User: A glutamate in a helix of ferredoxin sits among valines, prolines and cysteines, at the site a nanobody is designed to cover.

The ferredoxin target is: MTHVITSLCLRDSGCVEVCPVDCIVPGVPQGEHPWYYIDPDTCIDCGACVPACPYNAIFPADDVPAAYTAKGGEYISRVGLTGHYEGTNDHGVQVVLETVKQLEAGEVVDLTPDTEANAAFFQSGPGYKANDTDEAKAARGG

The starting nanobody is: QVQLVESGGGLVQAGGSLRLSCAASGSISNPKSVGWYRQAPGKQRELVAAILIYDEIYYADSVKGRFTLSRDNAKNTVYLQMNSLKPEDTAVYYCNVKLRRHYWGQGTQVTVSS

Predicted complex (target, then binder):
């Protein structure tokens, strides 16, 4: 079994620090891979990343909500959306996202399509080569 | 900054026990994880057991029920009690503390003969 990062992720990076097997990688280029991704082949299903995420974006693969009901004010980040998010990650680094939507209270989103993006990032996307960026190095403490 | 010194490895017959110790120098405040990894010849390093954030303890399925991880904060020491050892447990065992990055001990060899 594995954990999955969903489109609720806004690139906080706190999950990277707590992963004992270093299987979480920031997506790049950000326009194609806007959040962070867990390698399902390396993940040990320990769950340490779940409480480390301030956006509650991480779920066990069997528990990804098909009907996520927004509390209001949170964002989703997906290719094709045309919003704007600015924030600061766990290390004080600015995060700017342009492919986002801010959710209204009670709005329902199906997060299950996000599951495939985690595996795809490693199988056909940049995978661990995306760790060669300044963002990824900062997330791991150098 | 953080130095880790392992002890307790050795040669033991299948079914036997060993207790690994890892003494840390300096203060370890709020680690992200503290535990043990192992690497067998020709294999990748794997996590064996770790105390994770919020004091949850992880055990690899291959060792669950046989290995017990414990910590003595007064001695700044982490222990791995390994019971019912199997030849498949033969590996170099590494103590690890993760703050933001991993700090590793030198490794201690555990060899389990059949």
């Amino acid at each position: 079994m594995t954990h999955v990062i969903t489109s609720l992720c806004l690139r906080d990076s706190g999950c990277v620090e707590v992963c004992p097997v270093d299987c979480i990688v920031p997506g790049v280029p950000q326009g194609e891979h806007p959040w962070y991704y867990i390698d399902p082949d390396t993940c040990i299903d320990c769950g340490a990343c779940v409480p480390a995420c301030p956006y509650n974006a991480i779920f066990p693969a069997d528990d990804v909500p098909a009907a996520y009901t927004a509390k209001g004010g949170e964002y989703i980040s997906r290719v094709g959306l045309t919003g704007h998010y600015e924030g600061t990650n766990d290390h004080g680094v600015q995060v700017v996202l342009e492919t986002v939507k801010q959710l209204e209270a009670g709005e329902v989103v199906d997060l299950t399509p996000d599951t495939e993006a985690n595996a795809a990032f490693f199988q056909s996307g940049p995978g661990y080569k995306a760790n060669d960026t300044d963002e990824a190095k900062a997330a791991r403490g150098g | 900054q953080v130095q880790l010194v392992e002890s307790g490895g050795g040669l033991v017959q299948a079914g036997g026990s060993l207790r690994l110790s890892c003494a840390a120098s300096g203060s370890i405040s709020n680690p992200k994880s503290v535990g043990w990894y192992r690497q067998a010849p020709g294999k990748q390093r794997e996590l064996v057991a770790a105390i994770l954030i919020y004091d949850e303890i992880y055990y690899a399925d291959s060792v669950k029920g046989r290995f017990t991880l414990s910590r003595d904060n007064a001695k700044n020491t982490v222990y791995l009690q390994m019971n019912s050892l199997k030849p498949e447990d033969t590996a170099v065992y590494y103590c690890n503390v993760k703050l933001r990055r991993h700090y590793w001990g030198q490794g201690t060899q555990v060899t389990v003969s059949s």

How should I read the substitutions?

Model: Every structure and outcome here is a computed prediction, plausible but unconfirmed by measurement. Each step is compared with the working design, the best so far. Numbering runs sequentially along each chain, not by an antibody scheme.

User: What does K98D/R100S/H102D do in the binder's CDR3 loop?

Model: It is predicted to be very harmful. Originally, binder Lys98 hydrogen-bonds to the backbone of target Glu17, Arg100 forms a salt bridge with that glutamate, and His102 hydrogen-bonds to target Asp22. The variant has no reliable placement. Acidic side chains facing an acidic patch probably repel it, though no single substitution can be blamed.

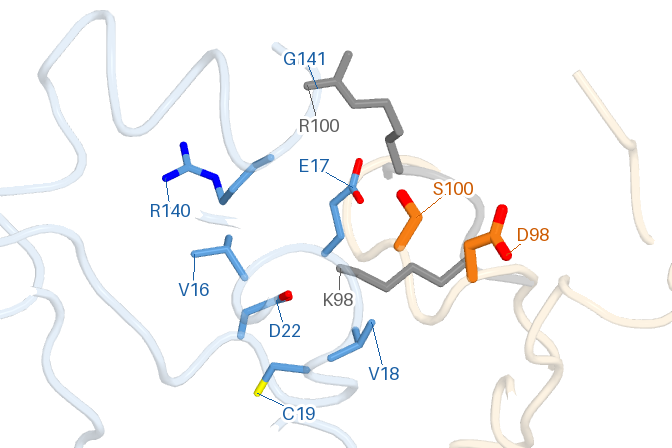
R100S and K98D are laid onto the earlier pose near target Glu17 and Asp22, with old side chains gray, new ones orange and target residues blue. Here and below, any dashes link polar atoms that lie close in one sampled model; only those that persist from model to model count as bonds in the text.

User: What about Y58T, in CDR2?

Model: The modelled interface deteriorates sharply. Binder Tyr58 rests against target Ile44, and with threonine the nanobody's position becomes uncertain. The shorter side chain probably cannot reach that hydrophobic surface.

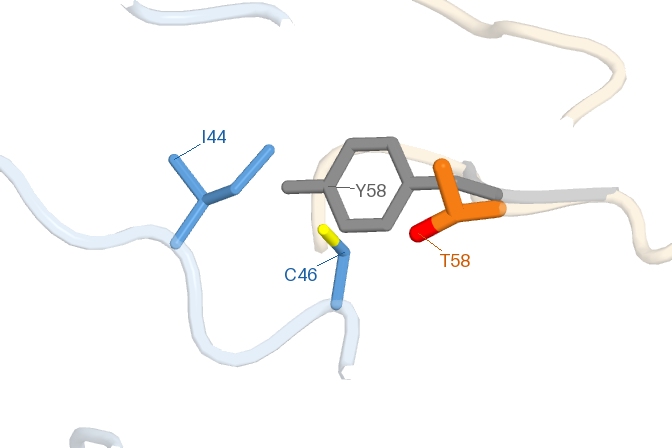
Y58T is overlaid on the earlier pose beside target Ile44 and Cys46.

User: And L52E/Y58N/R100K?

Model: This is predicted to be strongly harmful. Binder Leu52 lies against target Cys46, and Tyr58 against Ile44; both become polar, and no convincing complex emerges. Lysine keeps Arg100's charge but may not reproduce its hydrogen bonds to target His91 and the Ala138 backbone. Any of these could contribute.

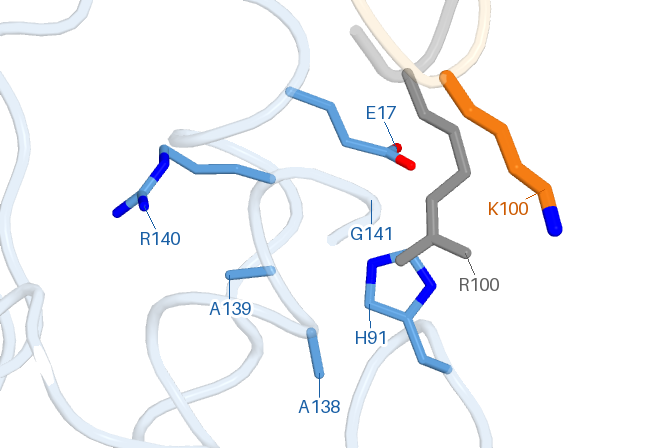
R100K is superimposed on the earlier pose near target Glu17, His91 and Ala138.

User: How does I53V/Y58F/R100S fare?

Model: The modelled interface deteriorates greatly. In CDR2, valine shortens Ile53, which touches target Val18 and Ala48, while phenylalanine removes Tyr58's hydroxyl. Serine gives up Arg100's reach and charge, the most drastic change chemically, but the variant cannot be placed reliably and the effects are inseparable.

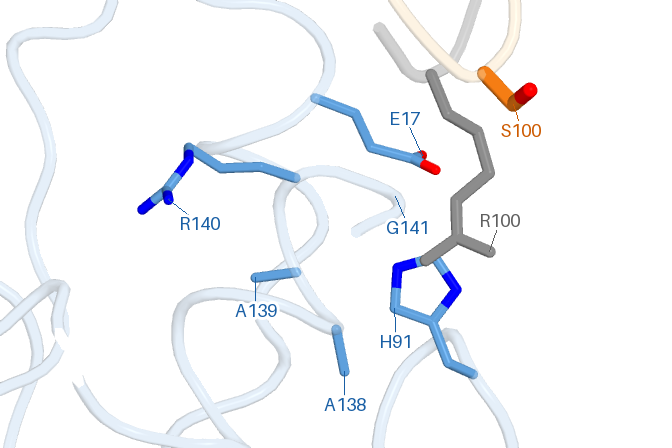
R100S is laid onto the earlier pose among target Glu17, His91 and Gly141.

User: What happens with L52F/I53M/Y54F?

Model: It is predicted to be very harmful. Binder Leu52 meets target Cys46, Ile53 meets Val18 and Ala48, and Tyr54 meets Pro51. The replacements are all hydrophobic, yet yield no dependable arrangement, suggesting that shape matters along this stretch of CDR2.

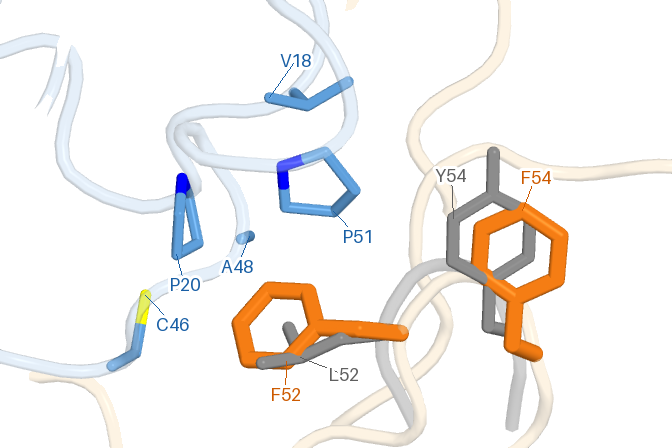
L52F and Y54F are overlaid on the earlier pose near target Cys46, Ala48 and Pro51.

User: And R100L alone?

Model: The modelled interface deteriorates severely. Binder Arg100 lies against target Glu17, His91 and Gly141, and leucine can supply neither its salt bridge nor its side-chain hydrogen bonds. This substitution alone leaves the docking uncertain, so those polar interactions probably matter.

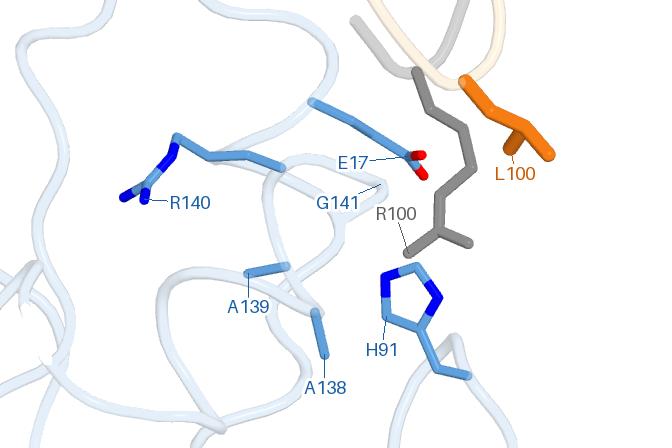
R100L is shown with target Glu17, His91, Ala138 and Gly141.

User: What does I53P do?

Model: Proline is predicted to be highly harmful. Binder Ile53's fit against target Val18 and Ala48 gives way to an unresolved complex. Proline offers less reach and restricts the backbone, so it may distort CDR2. The starting sequence remains the working design.

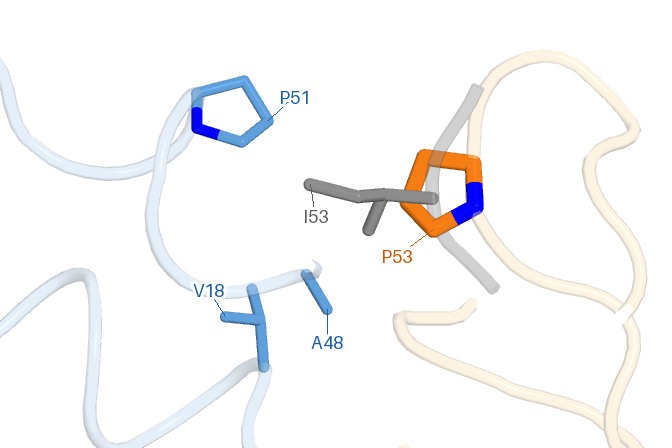
I53P is superimposed on the earlier pose beside target Val18, Ala48 and Pro51.

User: What about Y58W?

Model: The modelled interface improves, and Y58W enters the working design. Binder Trp58 keeps the contact with target Ile44 and also reaches Cys46. Elsewhere, binder Lys98 gains a hydrogen bond to the backbone of target Cys19. A broader ring plausibly covers this patch better, consistent with the loss predicted for threonine.

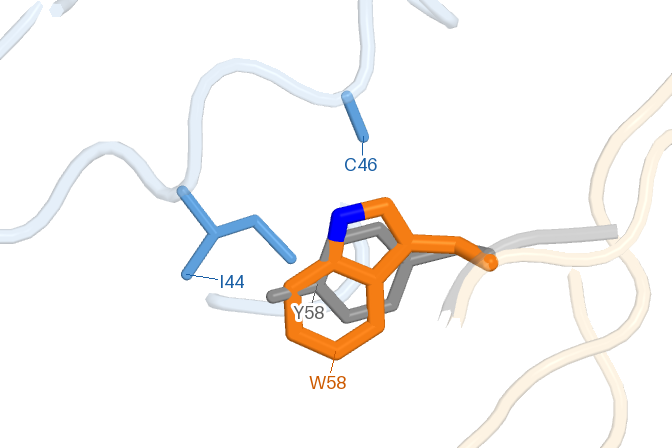
Y58W is shown beside target Ile44 and Cys46.

User: How does R100Y fare?

Model: It is predicted to be very harmful. Binder Arg100's links to target Glu17, His91 and Ala138 give way to an uncertain placement. Tyrosine can hydrogen-bond, but its rigid, neutral ring is probably a poor replacement for a flexible, positive side chain.

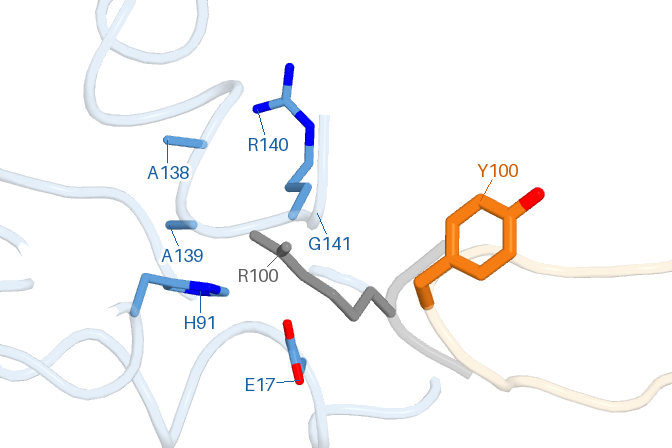
R100Y is shown among target Glu17, His91 and Ala138.

User: And H102S?

Model: The modelled interface deteriorates markedly. Binder His102 hydrogen-bonds to target Asp22, whereas the serine variant finds no trustworthy fit. Serine's hydroxyl may sit too close to the backbone to span that gap.

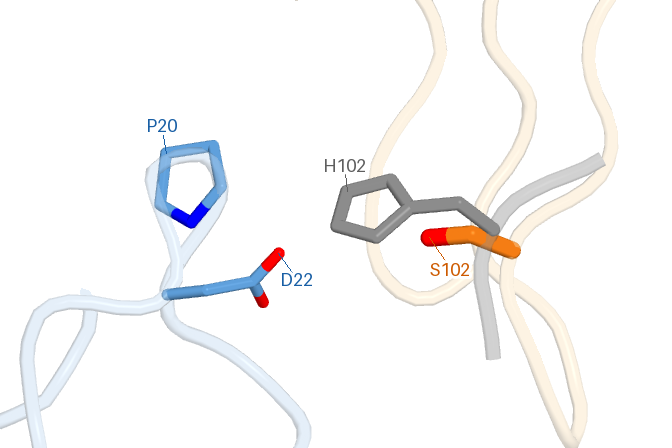
H102S is laid onto the earlier pose near target Pro20 and Asp22.

User: What comes of S33N/I53W/K98L?

Model: Together they are predicted to be strongly harmful. Binder Lys98 hydrogen-bonds to the backbone of target Val16, Glu17 and Cys19 and pairs with Asp22's charge; leucine's side chain can do neither. Tryptophan may crowd target Val18 and Ala48, while Ser33 in CDR1 only grazes target Pro20. With no clear complex, the cause stays open.

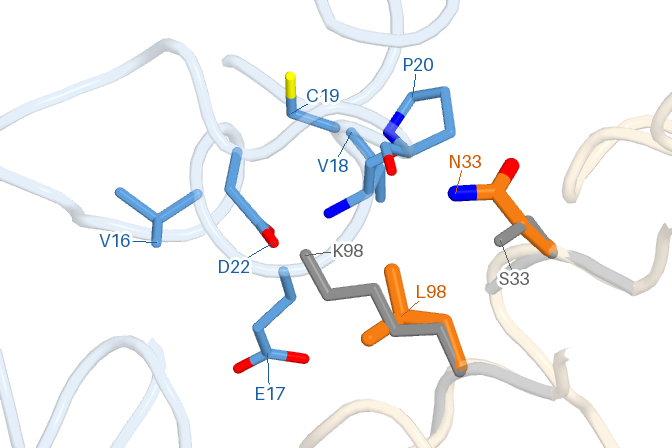
K98L and S33N are overlaid on the earlier pose near target Glu17, Cys19, Pro20 and Asp22.

User: And S33Y/L99F/R100F?

Model: The modelled interface deteriorates greatly. Binder Ser33 and Leu99 only brush target Pro20 and Glu17, respectively, and the variant has no settled position. Losing Arg100 could suffice, given the single substitutions there, although the other new rings may contribute.

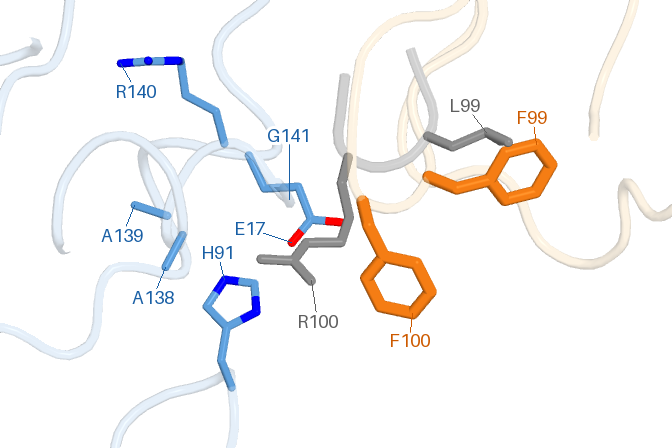
R100F and L99F are shown with target Glu17, His91 and Arg140.

User: What does Y54E do?

Model: It is predicted to be very helpful, and joins Y58W in the working design. Binder Glu54 touches target Pro51, as tyrosine does. The gains are next door: binder Leu52 now reaches target Ala48, and Ile53 reaches Pro51 and Ala52. Removing the bulky ring may let CDR2 settle closer; no new salt bridge points to a role for the charge.

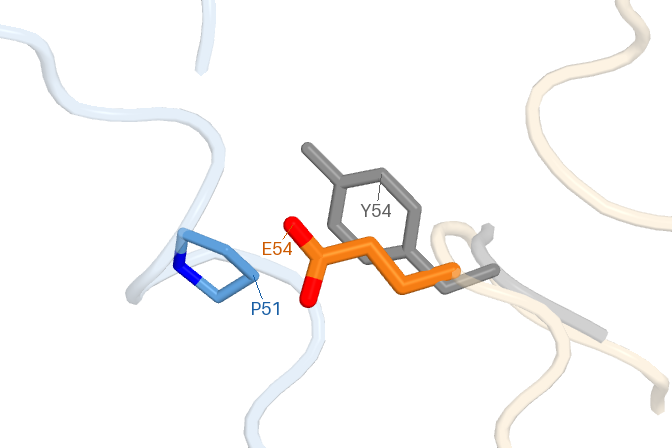
Y54E is shown beside target Pro51.

User: What about E54S/R100T/R101H?

Model: The modelled interface deteriorates sharply. Binder Ser54 loses steady contact with target Pro51. Thr100 keeps target Gly141 but loses Glu17, His91 and Ala138, and binder position 101 trades a faint touch on target Arg140 for one on Gly142. Binder Leu52 and Ile53 both lose target Ala48, and Ile53 loses Pro51. Framework Leu47 gains target Val21, apparently too little to offset losses in both loops.

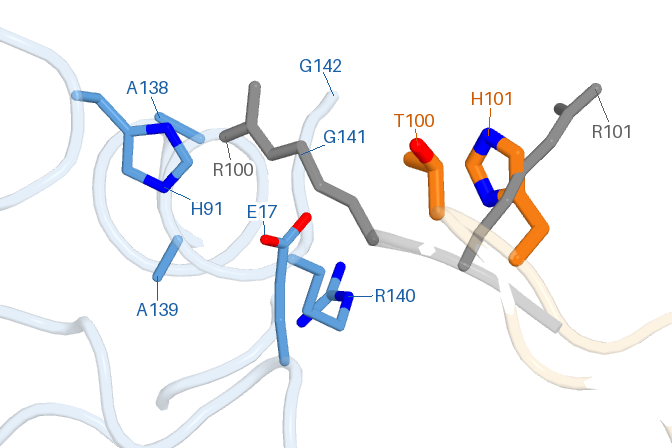
R100T and R101H are shown near target Glu17, His91, Arg140, Gly141 and Gly142.

User: How does P31A/E56S/L99F fare?

Model: The combination is predicted to be helpful and is carried forward. Binder positions 31 in CDR1 and 56 in CDR2 make no lasting target contact before or after, and Phe99 skims target Glu17 just as leucine does. The contacts do not explain the gain, and no one substitution can take credit.

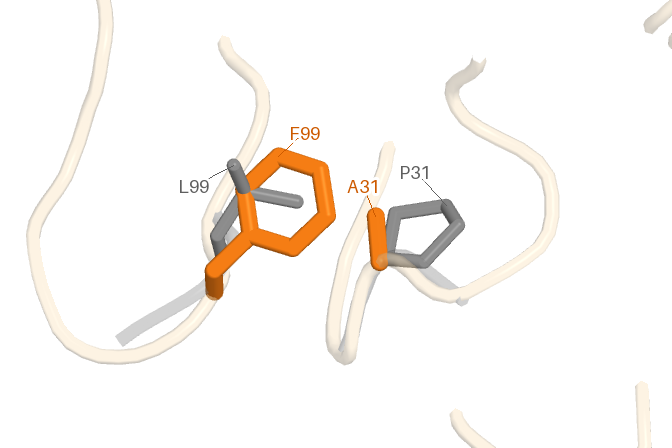
L99F and P31A are shown, with no target residue close enough to draw.

User: And S33D/I53Q/K98Y?

Model: That set is predicted to be very harmful. Glutamine puts a polar group where binder Ile53 meets target Val18, Ala48, Pro51 and Ala52. Tyrosine removes the Lys98 charge that pairs with target Asp22, and Asp33 adds an acid near target Pro20. Each might contribute to the lack of a credible docking.

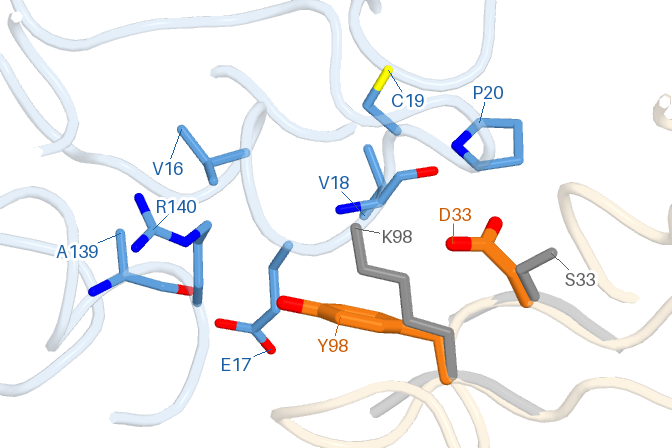
K98Y and S33D are superimposed on the earlier pose near target Val16, Glu17, Cys19 and Pro20.

User: Which design comes out best?

Model: The one carrying P31A/Y54E/E56S/Y58W/L99F, whose modelled interface is confidently placed and greatly improved over the start.

Its sequence is: QVQLVESGGGLVQAGGSLRLSCAASGSISNAKSVGWYRQAPGKQRELVAAILIEDSIWYADSVKGRFTLSRDNAKNTVYLQMNSLKPEDTAVYYCNVKFRRHYWGQGTQVTVSS

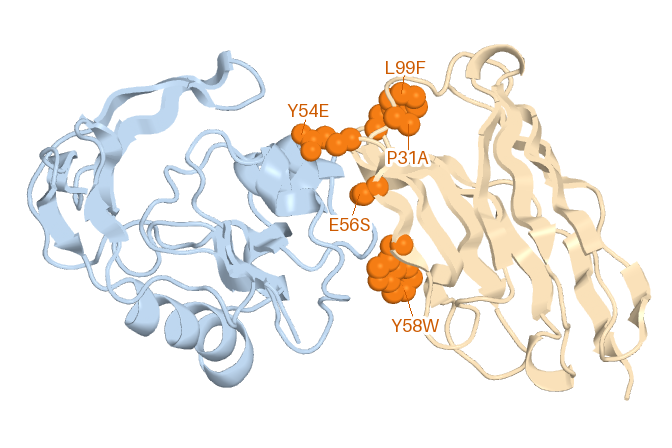
The whole final complex shows the target in pale blue and the binder in pale orange, with side chains that differ from the start as orange spheres.

User: What does this target want from a binder?

Model: The predictions favor positive charges and hydrogen-bond donors around target Glu17 and Asp22. Binder Lys32, never varied, pairs with Glu17, while Lys98 and His102 engage Asp22. In the final model, binder Arg100 lies against target Glu17 and hydrogen-bonds to His91 and the Ala138 backbone. Single substitutions support keeping Arg100 and His102; Lys98 changes only in combinations.

On the hydrophobic patch, they favor fitted aliphatic side chains at binder Leu52 and Ile53, glutamate over tyrosine at 54, and a broad ring at 58, where tryptophan covers target Ile44 and Cys46 and ends up hydrogen-bonded to the Ile44 backbone. Framework Tyr37 and Leu47, also unvaried, hold target Pro20.

The predictions argue against leucine or tyrosine at binder position 100, short side chains at 58 or 102, proline at 53 and, less directly, acids facing the target's acidic residues.